# A nanobody interface on a DUF1905 domain from Aestuariimicrobium

The surface covered by the nanobody combined a stretch of β-strands, bearing aromatic and basic side chains, with neighbouring loops, one of which presented an adjacent tyrosine and tryptophan. It belonged to a DUF1905 domain-containing protein from Aestuariimicrobium. All structures and outcomes described here came from computational prediction, and real binding may differ.

Target sequence: MDLQFTAEVIEWRGPAPFYYAVVPNDEADLIAEVAQSIIYWGCVPTMATIGHHTYRTAMFPKLGTYRVPIRKNVREDLGIGVGDRIEVSLFLDV

Starting nanobody sequence: DVQLQASGGGSVQAGGSLRLSCVASQNLSNLWKVGWYRQVPGSQRERVALIIDEFPDYAGSVEGRFTISRDNAKNSIYLQMNNLKPEDSAVYYCRAGYRRDYWGQGTQVTVSS

In silico complex, binder last:
């Protein structure tokens, strides 16, 4: 399954900051319908594409939607910051 | 096969801190997923914290109090546990994997009132 959407970037702070794209509710509902067959360690494996970067990651279910990790090298190369709205493409091998 | 050895458990009063360690017998950098689980007698193991790729995630009951980390150079996974509560008393198990999952033996954490 292939999805494309615009997502808001958030920061989660532990000992270091981590950045995520928040999946919109409509796309989250679609993911929830198919994700049961591919859930691993409570997360949804995906290939994420942001700009020219494509990488394997996992979506973390939070607050009724999903958080797509944004790797540090992707964020720094594209100048992505908290509150930005970015285009995200996902591939789920369902 | 990867063998995992957990340590650092012990007894502590509520509000205290502990740091758990888990040492892998082989190169940890090839293991995409690492985590900590806990179990009280009569219950199933519950997820406490994990790292997938470089991104941590926490159970709601421990978020803000516990911090998972990994040090690939030392083949080690850590759990820093702050502001401990009696309900955190359990055997803590480390877990790591890529295609196959490996479990540590467990280390006991006891938090008294």
């Amino acid at each position: 399954m292939d999805l494309q959407f615009t997502a808001e970037v958030i920061e989660w702070r532990g000992p270091a900051p981590f950045y995520y794209a928040v999946v919109p509710n409509d796309e989250a509902d679609l993911i929830a319908e198919v994700a049961q067959s591919i859930i691993y360690w409570g997360c949804v494996p995906t290939m994420a594409t942001i700009g020219h970067h494509t990488y394997r990651t996992a979506m973390f279910p939070k607050l009724g939607t999903y958080r797509v990790p944004i790797r540090k090298n992707v964020r720094e190369d594209l100048g992505i910051g908290v509150g930005d709205r970015i285009e995200v493409s996902l591939f789920l091998d369902v | 096969d990867v063998q995992l050895q957990a340590s650092g458990g012990g007894s502590v009063q509520a509000g205290g801190s502990l740091r758990l360690s888990c040492v892998a017998s082989q190169n940890l950098s090839n293991l995409w997923k690492v985590g900590w689980y806990r179990q009280v007698p009569g219950s199933q193991r519950e997820r406490v914290a994990l790292i997938i790729d470089e991104f941590p995630d926490y159970a709601g009951s421990v978020e803000g109090r516990f911090t998972i980390s990994r040090d690939n150079a030392k083949n080690s996974i850590y759990l820093q546990m702050n502001n401990l509560k009696p309900e955190d008393s359990a055997v803590y198990y480390c877990r790591a994997g890529y295609r196959r999952d490996y479990w540590g033996q467990g280390t006991q954490v006891t938090v008294s009132s």

Residues are numbered sequentially along each chain, not by an antibody scheme. Each variant was built on and compared with the template, the best design up to that point. All substitutions were in the nanobody.

## Around the target's Tyr40–Trp41 loop

The first variant changed glycine 35 to serine in CDR1, where the glycine only grazed the target's Trp41. With this substitution, the predicted verdict for binding was impairment, and the template was retained. The variant could not be placed reliably on the target. Even a small side chain may have crowded the space beside the tryptophan.

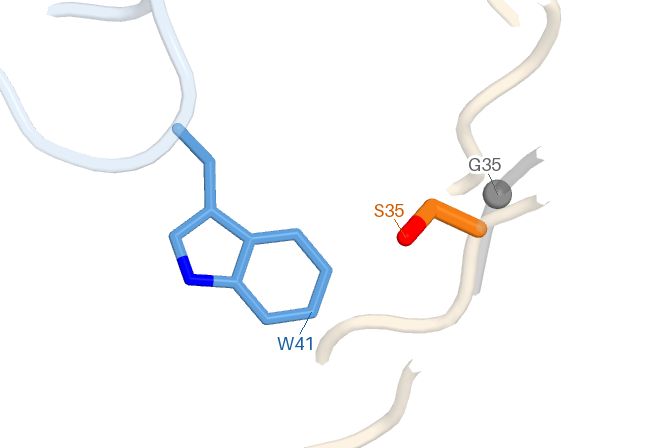
Glycine 35 to serine near the target's Trp41, with the old side chain in gray, the new one in orange and target residues in blue. Here and below, any dashes link polar atoms that lie close in one sampled model; the text goes by what most predictions agree on, which may be fewer bonds.

The substitution of lysine 33 to proline altered a CDR1 residue that lay against the target's Tyr40 and Trp41. Given this change, the model expected greatly improved binding, and the variant became the template. Proline kept both aromatic partners. The nanobody's Tyr37 now met Trp41, and its Asp53 hydrogen-bonded to the target's Thr57, although some packing by its Trp32 and Asp101 was lost. A compact, rigid ring plausibly suited these aromatic faces better than a flexible, charged chain.

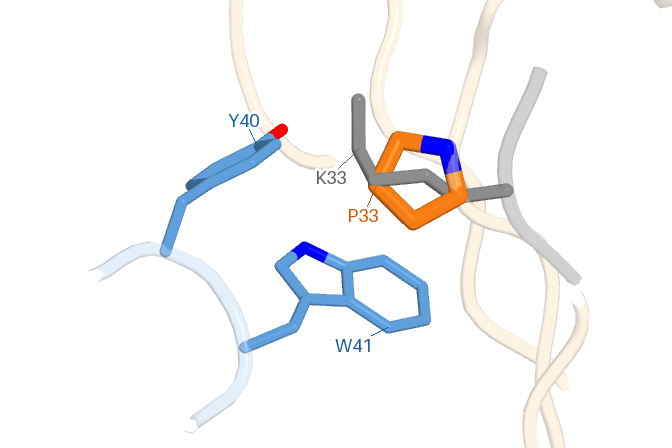
Lysine 33 to proline beside the target's Tyr40 and Trp41.

One variant combined aspartate 53 to glutamate in CDR2 with arginine 95 to serine in CDR3. The aspartate had hydrogen-bonded to the target's Thr57 and formed a salt bridge with Arg71, while the arginine rested on Trp41. In the prediction, the pair appeared to compromise binding severely. Serine still touched Trp41, and glutamate kept the salt bridge but lost Thr57. The longer acid may have been unable to serve both partners, although neither substitution was tested alone.

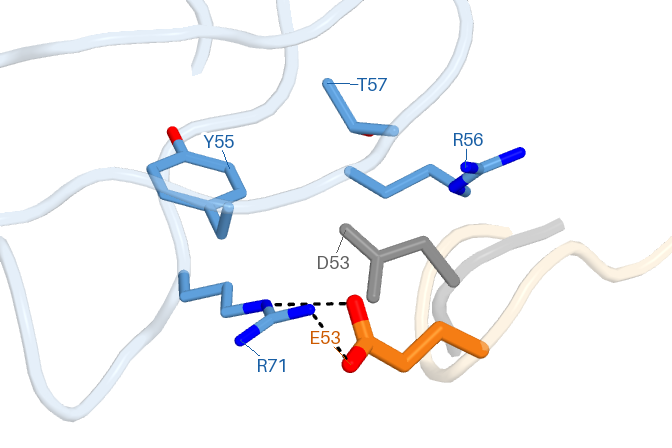
Aspartate 53 to glutamate among the target's Tyr55, Arg56, Thr57 and Arg71.

Tyrosine 98 to aspartate changed a CDR3 residue with no stable target contact. For this variant, binding was expected to be on par with the template's, and the substitution was not carried forward. A backbone hydrogen bond formed between the new residue and the target's Tyr40, while the nanobody's Asp101 lost its hydrogen bonds to Tyr40 and Trp41. The gain and loss may have cancelled.

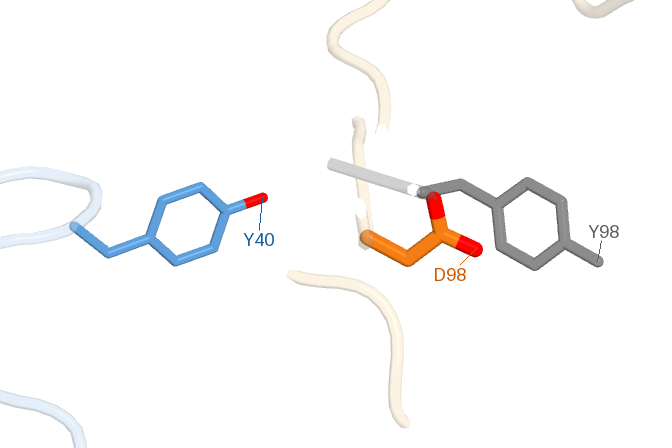
Tyrosine 98 to aspartate near the target's Tyr40.

## CDR2 and the aromatic strands

Phenylalanine 55 to asparagine replaced a CDR2 ring nestled among the target's Phe18, Tyr20, Phe60, Pro69, Ile70 and Arg71. Introduced into this binder, it was a major setback for predicted binding. Asparagine hydrogen-bonded to the backbone of the target's Tyr19 but no longer reached Phe60, Ile70 or Arg71. A small polar amide probably could not make up for the nonpolar surface that the ring had buried.

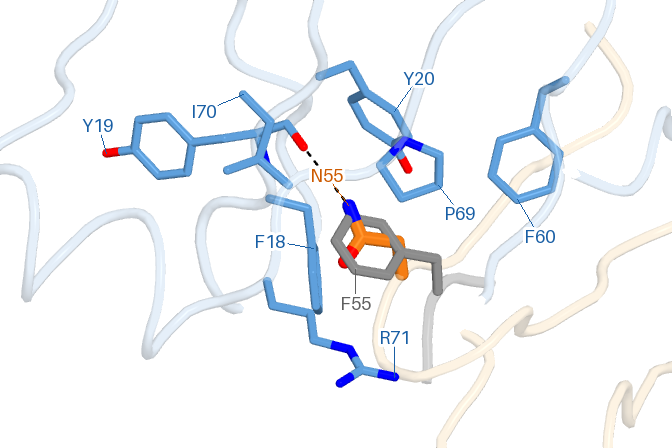
Phenylalanine 55 to asparagine among the target's Phe18, Tyr19, Tyr20, Phe60, Pro69, Ile70 and Arg71.

Aspartate 57 to leucine in CDR2 was paired with glycine 97 to isoleucine in CDR3. The aspartate had touched the target's Phe60 and formed a salt bridge with Lys62, whereas the glycine only brushed Tyr40 and Trp41. When both were introduced, the computed verdict was severe impairment of binding. No dependable binding arrangement emerged. Removal of the charge pair, added bulk in CDR3, or both could have been responsible.

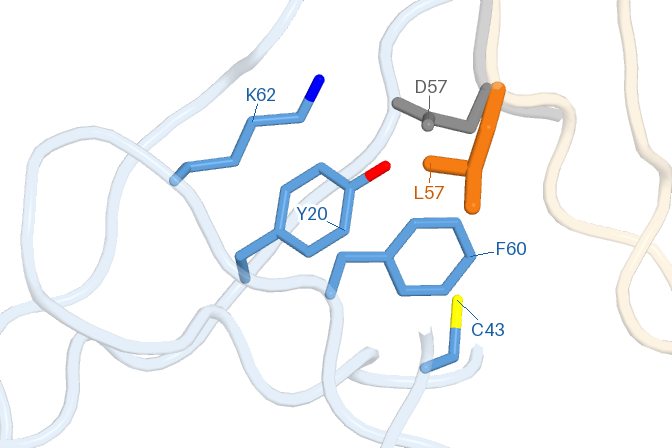
Aspartate 57 to leucine, with the variant laid onto the earlier design's pose, near the target's Tyr20, Cys43, Phe60 and Lys62.

Proline 56 to lysine altered the CDR2 residue that sat against the target's Phe18. Given this substitution, the model expected greatly diminished binding. The position of the nanobody became uncertain, leaving no contacts to interpret. Proline restricts backbone rotation, so its removal may have loosened the loop.

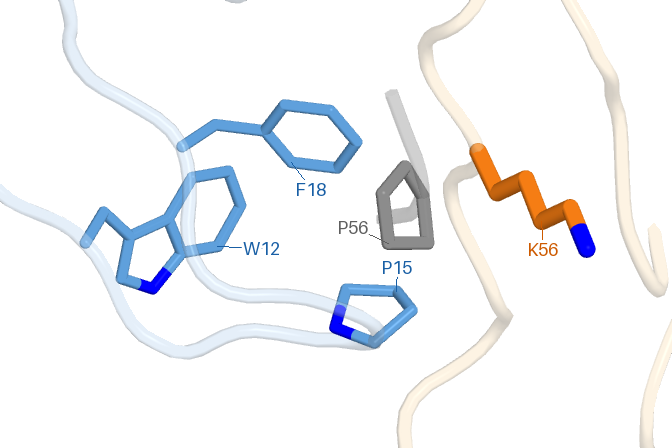
Proline 56 to lysine near the target's Trp12, Pro15 and Phe18.

The same contact with Phe18 was involved in the change of proline 56 to leucine. According to the model, this appeared to compromise binding badly. Leucine kept Phe18, reached the target's Pro15 and made a backbone hydrogen bond to Tyr20. Elsewhere, however, the nanobody's Asp53 lost its hydrogen bond to Thr57, and its Asp101 lost that to Trp41. Added local contact apparently did not compensate for disturbance across the interface.

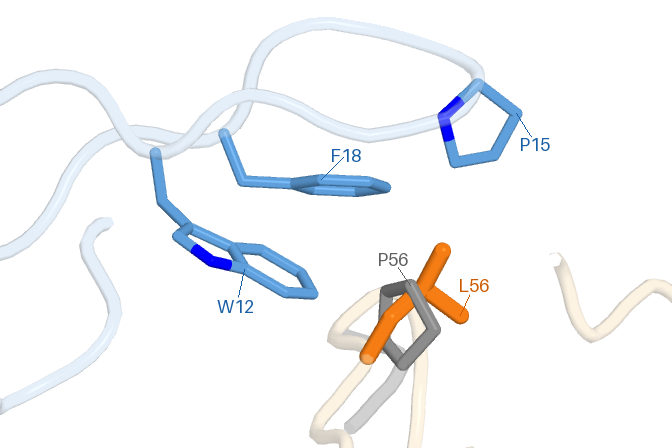
Proline 56 to leucine near the target's Trp12, Pro15 and Phe18.

Proline 56 to alanine placed a methyl group where the ring had met Phe18. For this variant, we expected binding far weaker than the template's. Alanine still touched Phe18, yet the same hydrogen bonds disappeared as with leucine. Since charged, bulky and small replacements all fared poorly, proline's contribution probably lay in shaping the backbone.

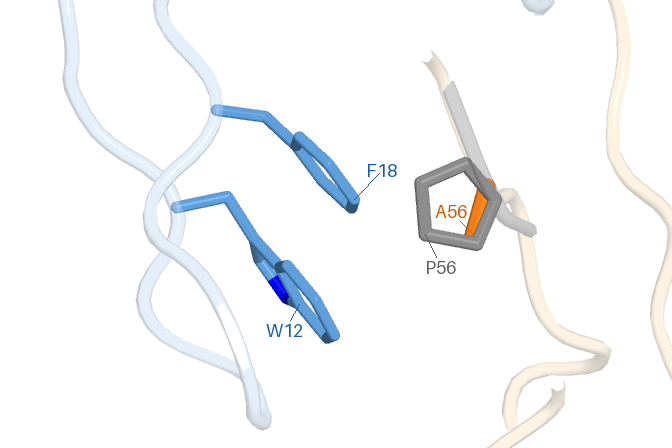
Proline 56 to alanine near the target's Trp12 and Phe18.

Tyrosine 58 to arginine in CDR2 came with glycine 97 to leucine in CDR3. The tyrosine had leaned on the target's Trp12, and the glycine lay at the fringe of Tyr40 and Trp41. Introduced together, they were a large setback for modelled binding. The model found no credible placement, so the loss of aromatic packing could not be separated from possible crowding in CDR3.

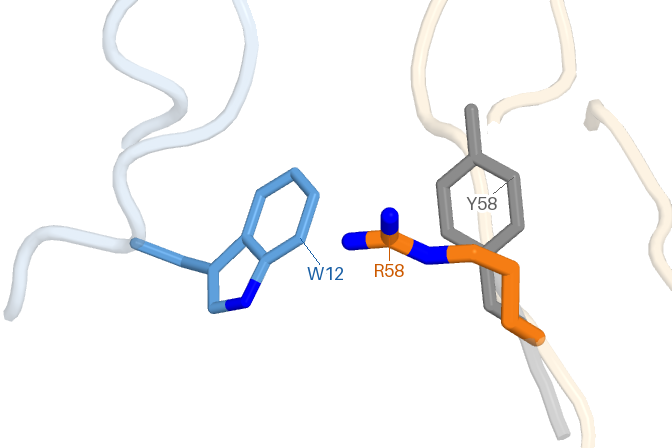
Tyrosine 58 to arginine beside the target's Trp12.

## CDR3 and CDR1 at the target's Trp41, Arg56 and Thr57

Arginine 95 to lysine and tyrosine 98 to histidine were made together in CDR3. The arginine had lain against the target's Trp41, while the tyrosine had no lasting partner. With both in place, the predicted verdict for binding was improvement, and this variant became the template. Lysine stayed on Trp41 and histidine made no consistent contact. The nanobody's Leu50, Thr67 and Asp101 gained packing against the target's Cys43, Pro15 and Trp41, respectively. The slimmer lysine may have allowed closer seating, but the credit could not be assigned to either substitution.

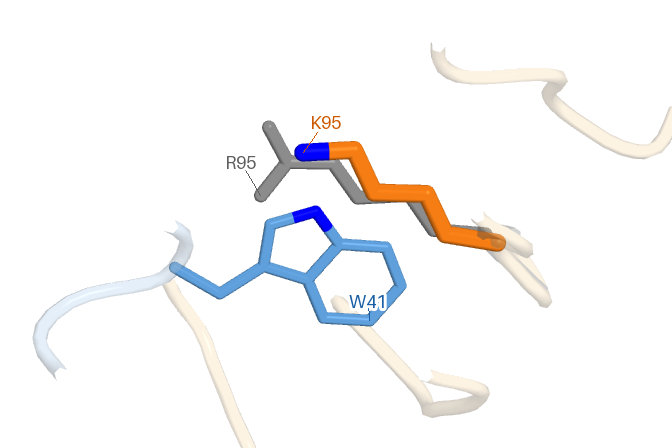
Arginine 95 to lysine beside the target's Trp41.

Tryptophan 32 to leucine in CDR1 accompanied aspartate 101 to glutamate in CDR3. The tryptophan had covered the target's Arg56 and Thr57, and the aspartate had hydrogen-bonded to and rested against Tyr40 and Trp41. Given this pair, the model expected sharply diminished binding. Neither replacement kept a stable hold on the target. Leucine may have lacked the reach, and glutamate may have carried its carboxylate out of position.

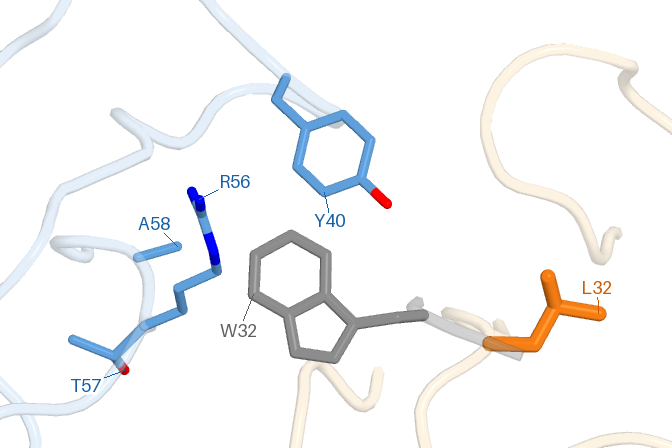
Tryptophan 32 to leucine near the target's Tyr40, Arg56, Thr57 and Ala58.

Another variant joined tryptophan 32 to tyrosine with aspartate 53 to tryptophan. The original tryptophan had contacted the target's Arg56 and Thr57, and the aspartate Thr57 and Arg71. In the calculation, the combination appeared to compromise binding heavily. Tyrosine made no persistent contact, while the new tryptophan spread over Arg56, Thr57 and Ala58, and the nanobody's Glu54 took over the salt bridge to Arg71. Its Tyr37 and Leu50 lost Trp41, suggesting that the rearrangement had costs elsewhere.

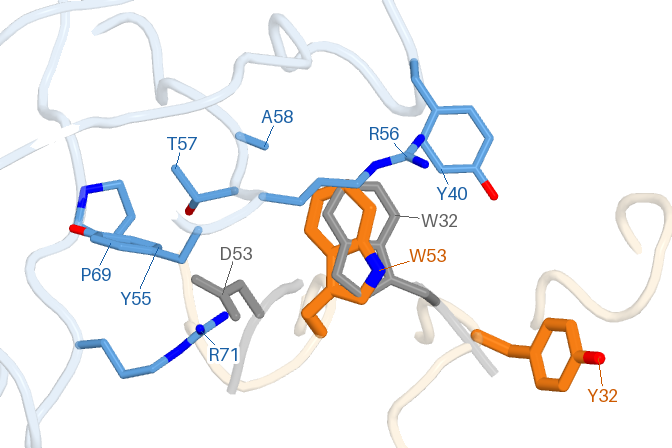
Aspartate 53 to tryptophan and tryptophan 32 to tyrosine near the target's Tyr40, Arg56, Thr57, Ala58 and Arg71.

Tryptophan 32 to phenylalanine changed only the ring that lay on the target's Arg56 and Thr57. For this variant, predicted binding was weaker than the template's. Like leucine and tyrosine, phenylalanine did not hold these contacts, and the nanobody's Tyr37 again lost Trp41. The larger indole ring seemed necessary to span the distance to the target's strand.

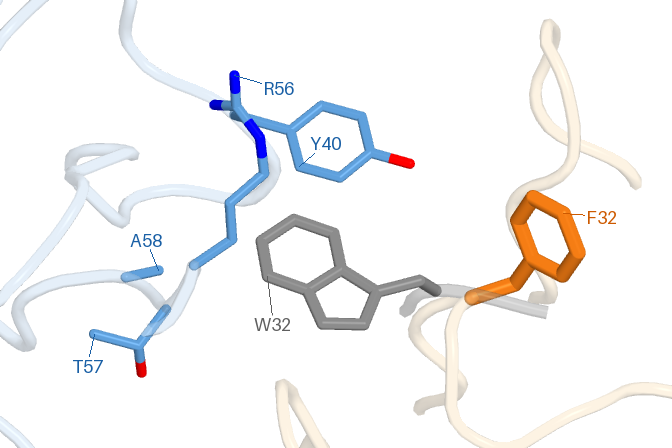
Tryptophan 32 to phenylalanine near the target's Tyr40, Arg56, Thr57 and Ala58.

## Across the three binding loops

Proline 56 to lysine returned alongside alanine 96 to valine in CDR3. The proline had rested on the target's Phe18, and the alanine had only skimmed Trp41. Introduced into this template, the pair was a severe setback for expected binding. The nanobody shifted, bringing its Trp32 onto the target's Pro45 and Met47. Lysine was left at the edge of Pro15 and Ala16, and valine had no stable partner. This was consistent with a structural role for proline, although valine may have contributed.

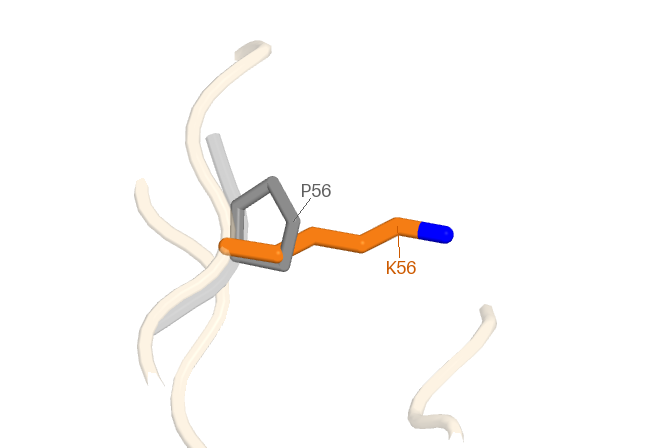
Proline 56 to lysine, with the old binder laid onto the new pose and no target residue close enough to be drawn.

Aspartate 57 to tyrosine and aspartate 101 to asparagine neutralised acids in CDR2 and CDR3. The former had engaged the target's Phe60 and Lys62, the latter Tyr40 and Trp41. With both introduced, the modelled verdict was pronounced impairment of binding. No trustworthy complex was obtained. As with leucine at position 57, the loss of a partner for Lys62 was a plausible cause, but it was not isolated.

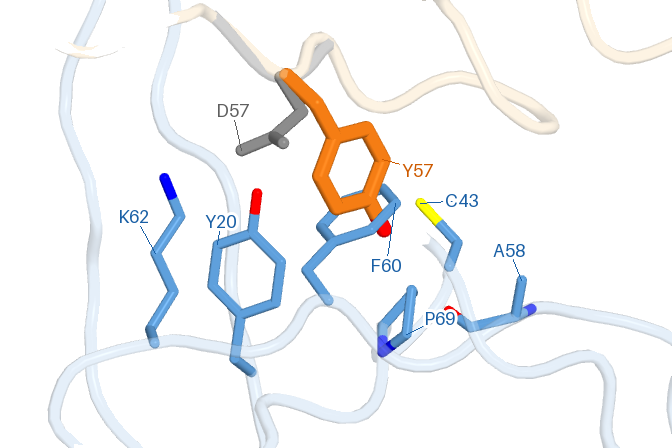
Aspartate 57 to tyrosine, with the variant laid onto the earlier design's pose, near the target's Tyr20, Cys43, Phe60 and Lys62.

Aspartate 53 to glycine was combined with aspartate 101 to threonine. These acids had bonded to the target's Thr57 and Arg71, and to its Tyr40 and Trp41, respectively. Given both substitutions, the model expected much diminished binding. Glycine lost contact, and threonine merely rested on Trp41. The nanobody's His98 gained a hydrogen bond to Tyr40, which apparently could not offset the polar interactions removed.

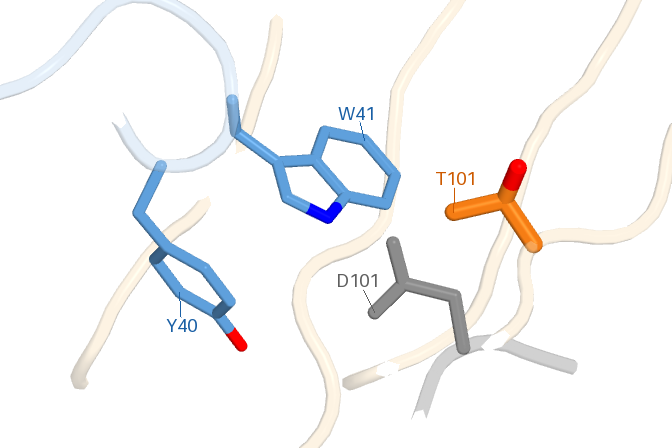
Aspartate 101 to threonine beside the target's Tyr40 and Trp41.

Proline 33 to glutamine was paired with aspartate 53 to glycine. The proline had sat against the target's Tyr40 and Trp41, and the aspartate had linked Thr57 and Arg71. As modelled, the pair appeared to compromise binding greatly. Glutamine retained both aromatic partners, whereas glycine again had none. The missing carboxylate was the most visible explanation, though the loss of proline's rigidity could also have mattered.

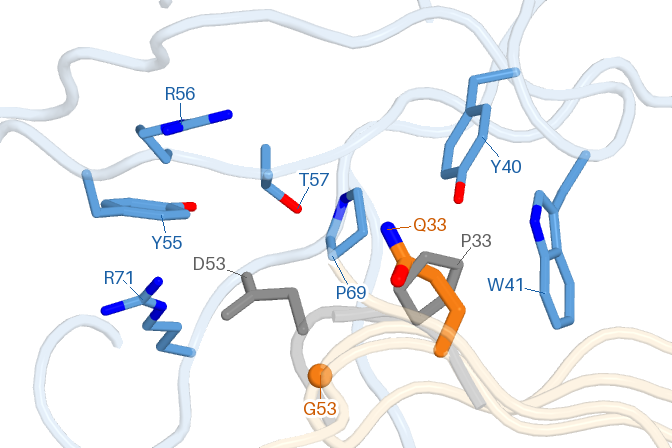
Proline 33 to glutamine and aspartate 53 to glycine near the target's Tyr40, Trp41, Thr57 and Arg71.

Proline 56 to isoleucine came with glycine 97 to asparagine. The proline had met the target's Phe18, and the glycine had only lightly touched Tyr40 and Trp41. For this variant, we expected binding far weaker than the template's. Isoleucine kept Phe18 and asparagine hydrogen-bonded to Tyr40, but the nanobody's Trp32, Leu50 and Ile52 lost the target's Thr57, Cys43 and Ala58, respectively. Altered loop geometry was again a likely cause, with the role of asparagine unresolved.

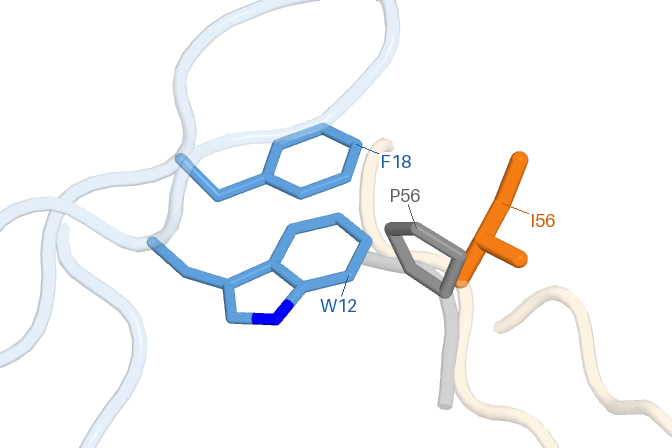
Proline 56 to isoleucine near the target's Trp12 and Phe18.

## The interface as a whole

The best design carried lysine 33 to proline, arginine 95 to lysine and tyrosine 98 to histidine. Its interface was modelled with confidence, and its predicted binding was far better than that of the starting nanobody.

Final nanobody sequence: DVQLQASGGGSVQAGGSLRLSCVASQNLSNLWPVGWYRQVPGSQRERVALIIDEFPDYAGSVEGRFTISRDNAKNSIYLQMNNLKPEDSAVYYCKAGHRRDYWGQGTQVTVSS

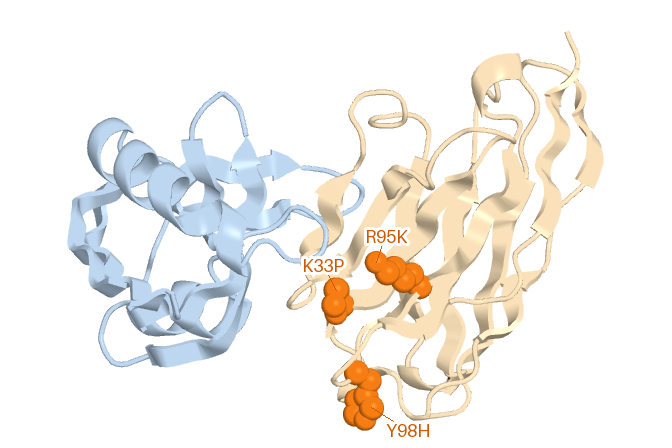
The final complex, with the target in pale blue, the nanobody in pale orange and side chains that differ from the start as orange spheres.

The predictions favored close enclosure of the target's Tyr40 and Trp41, with a compact proline at nanobody position 33, glycine at 35, and Tyr37, Leu50, Lys95 and Asp101 around the tryptophan. On the strands, they favored a large indole at position 32 against Arg56 and Thr57, a phenyl ring at 55 in the largely hydrophobic pocket, and proline at 56 beside Phe18. Short acids at 53 and 57, facing the target's Arg71 and Lys62, and an aromatic at 58 against Trp12 also appeared preferable, although these were only changed in combination.

The changes to avoid, on this computed evidence, were replacing Pro56, shrinking Trp32, making position 55 small and polar, and adding a side chain at 35 or, less certainly, at 97. New local contacts seldom improved predicted binding when established ones were lost elsewhere.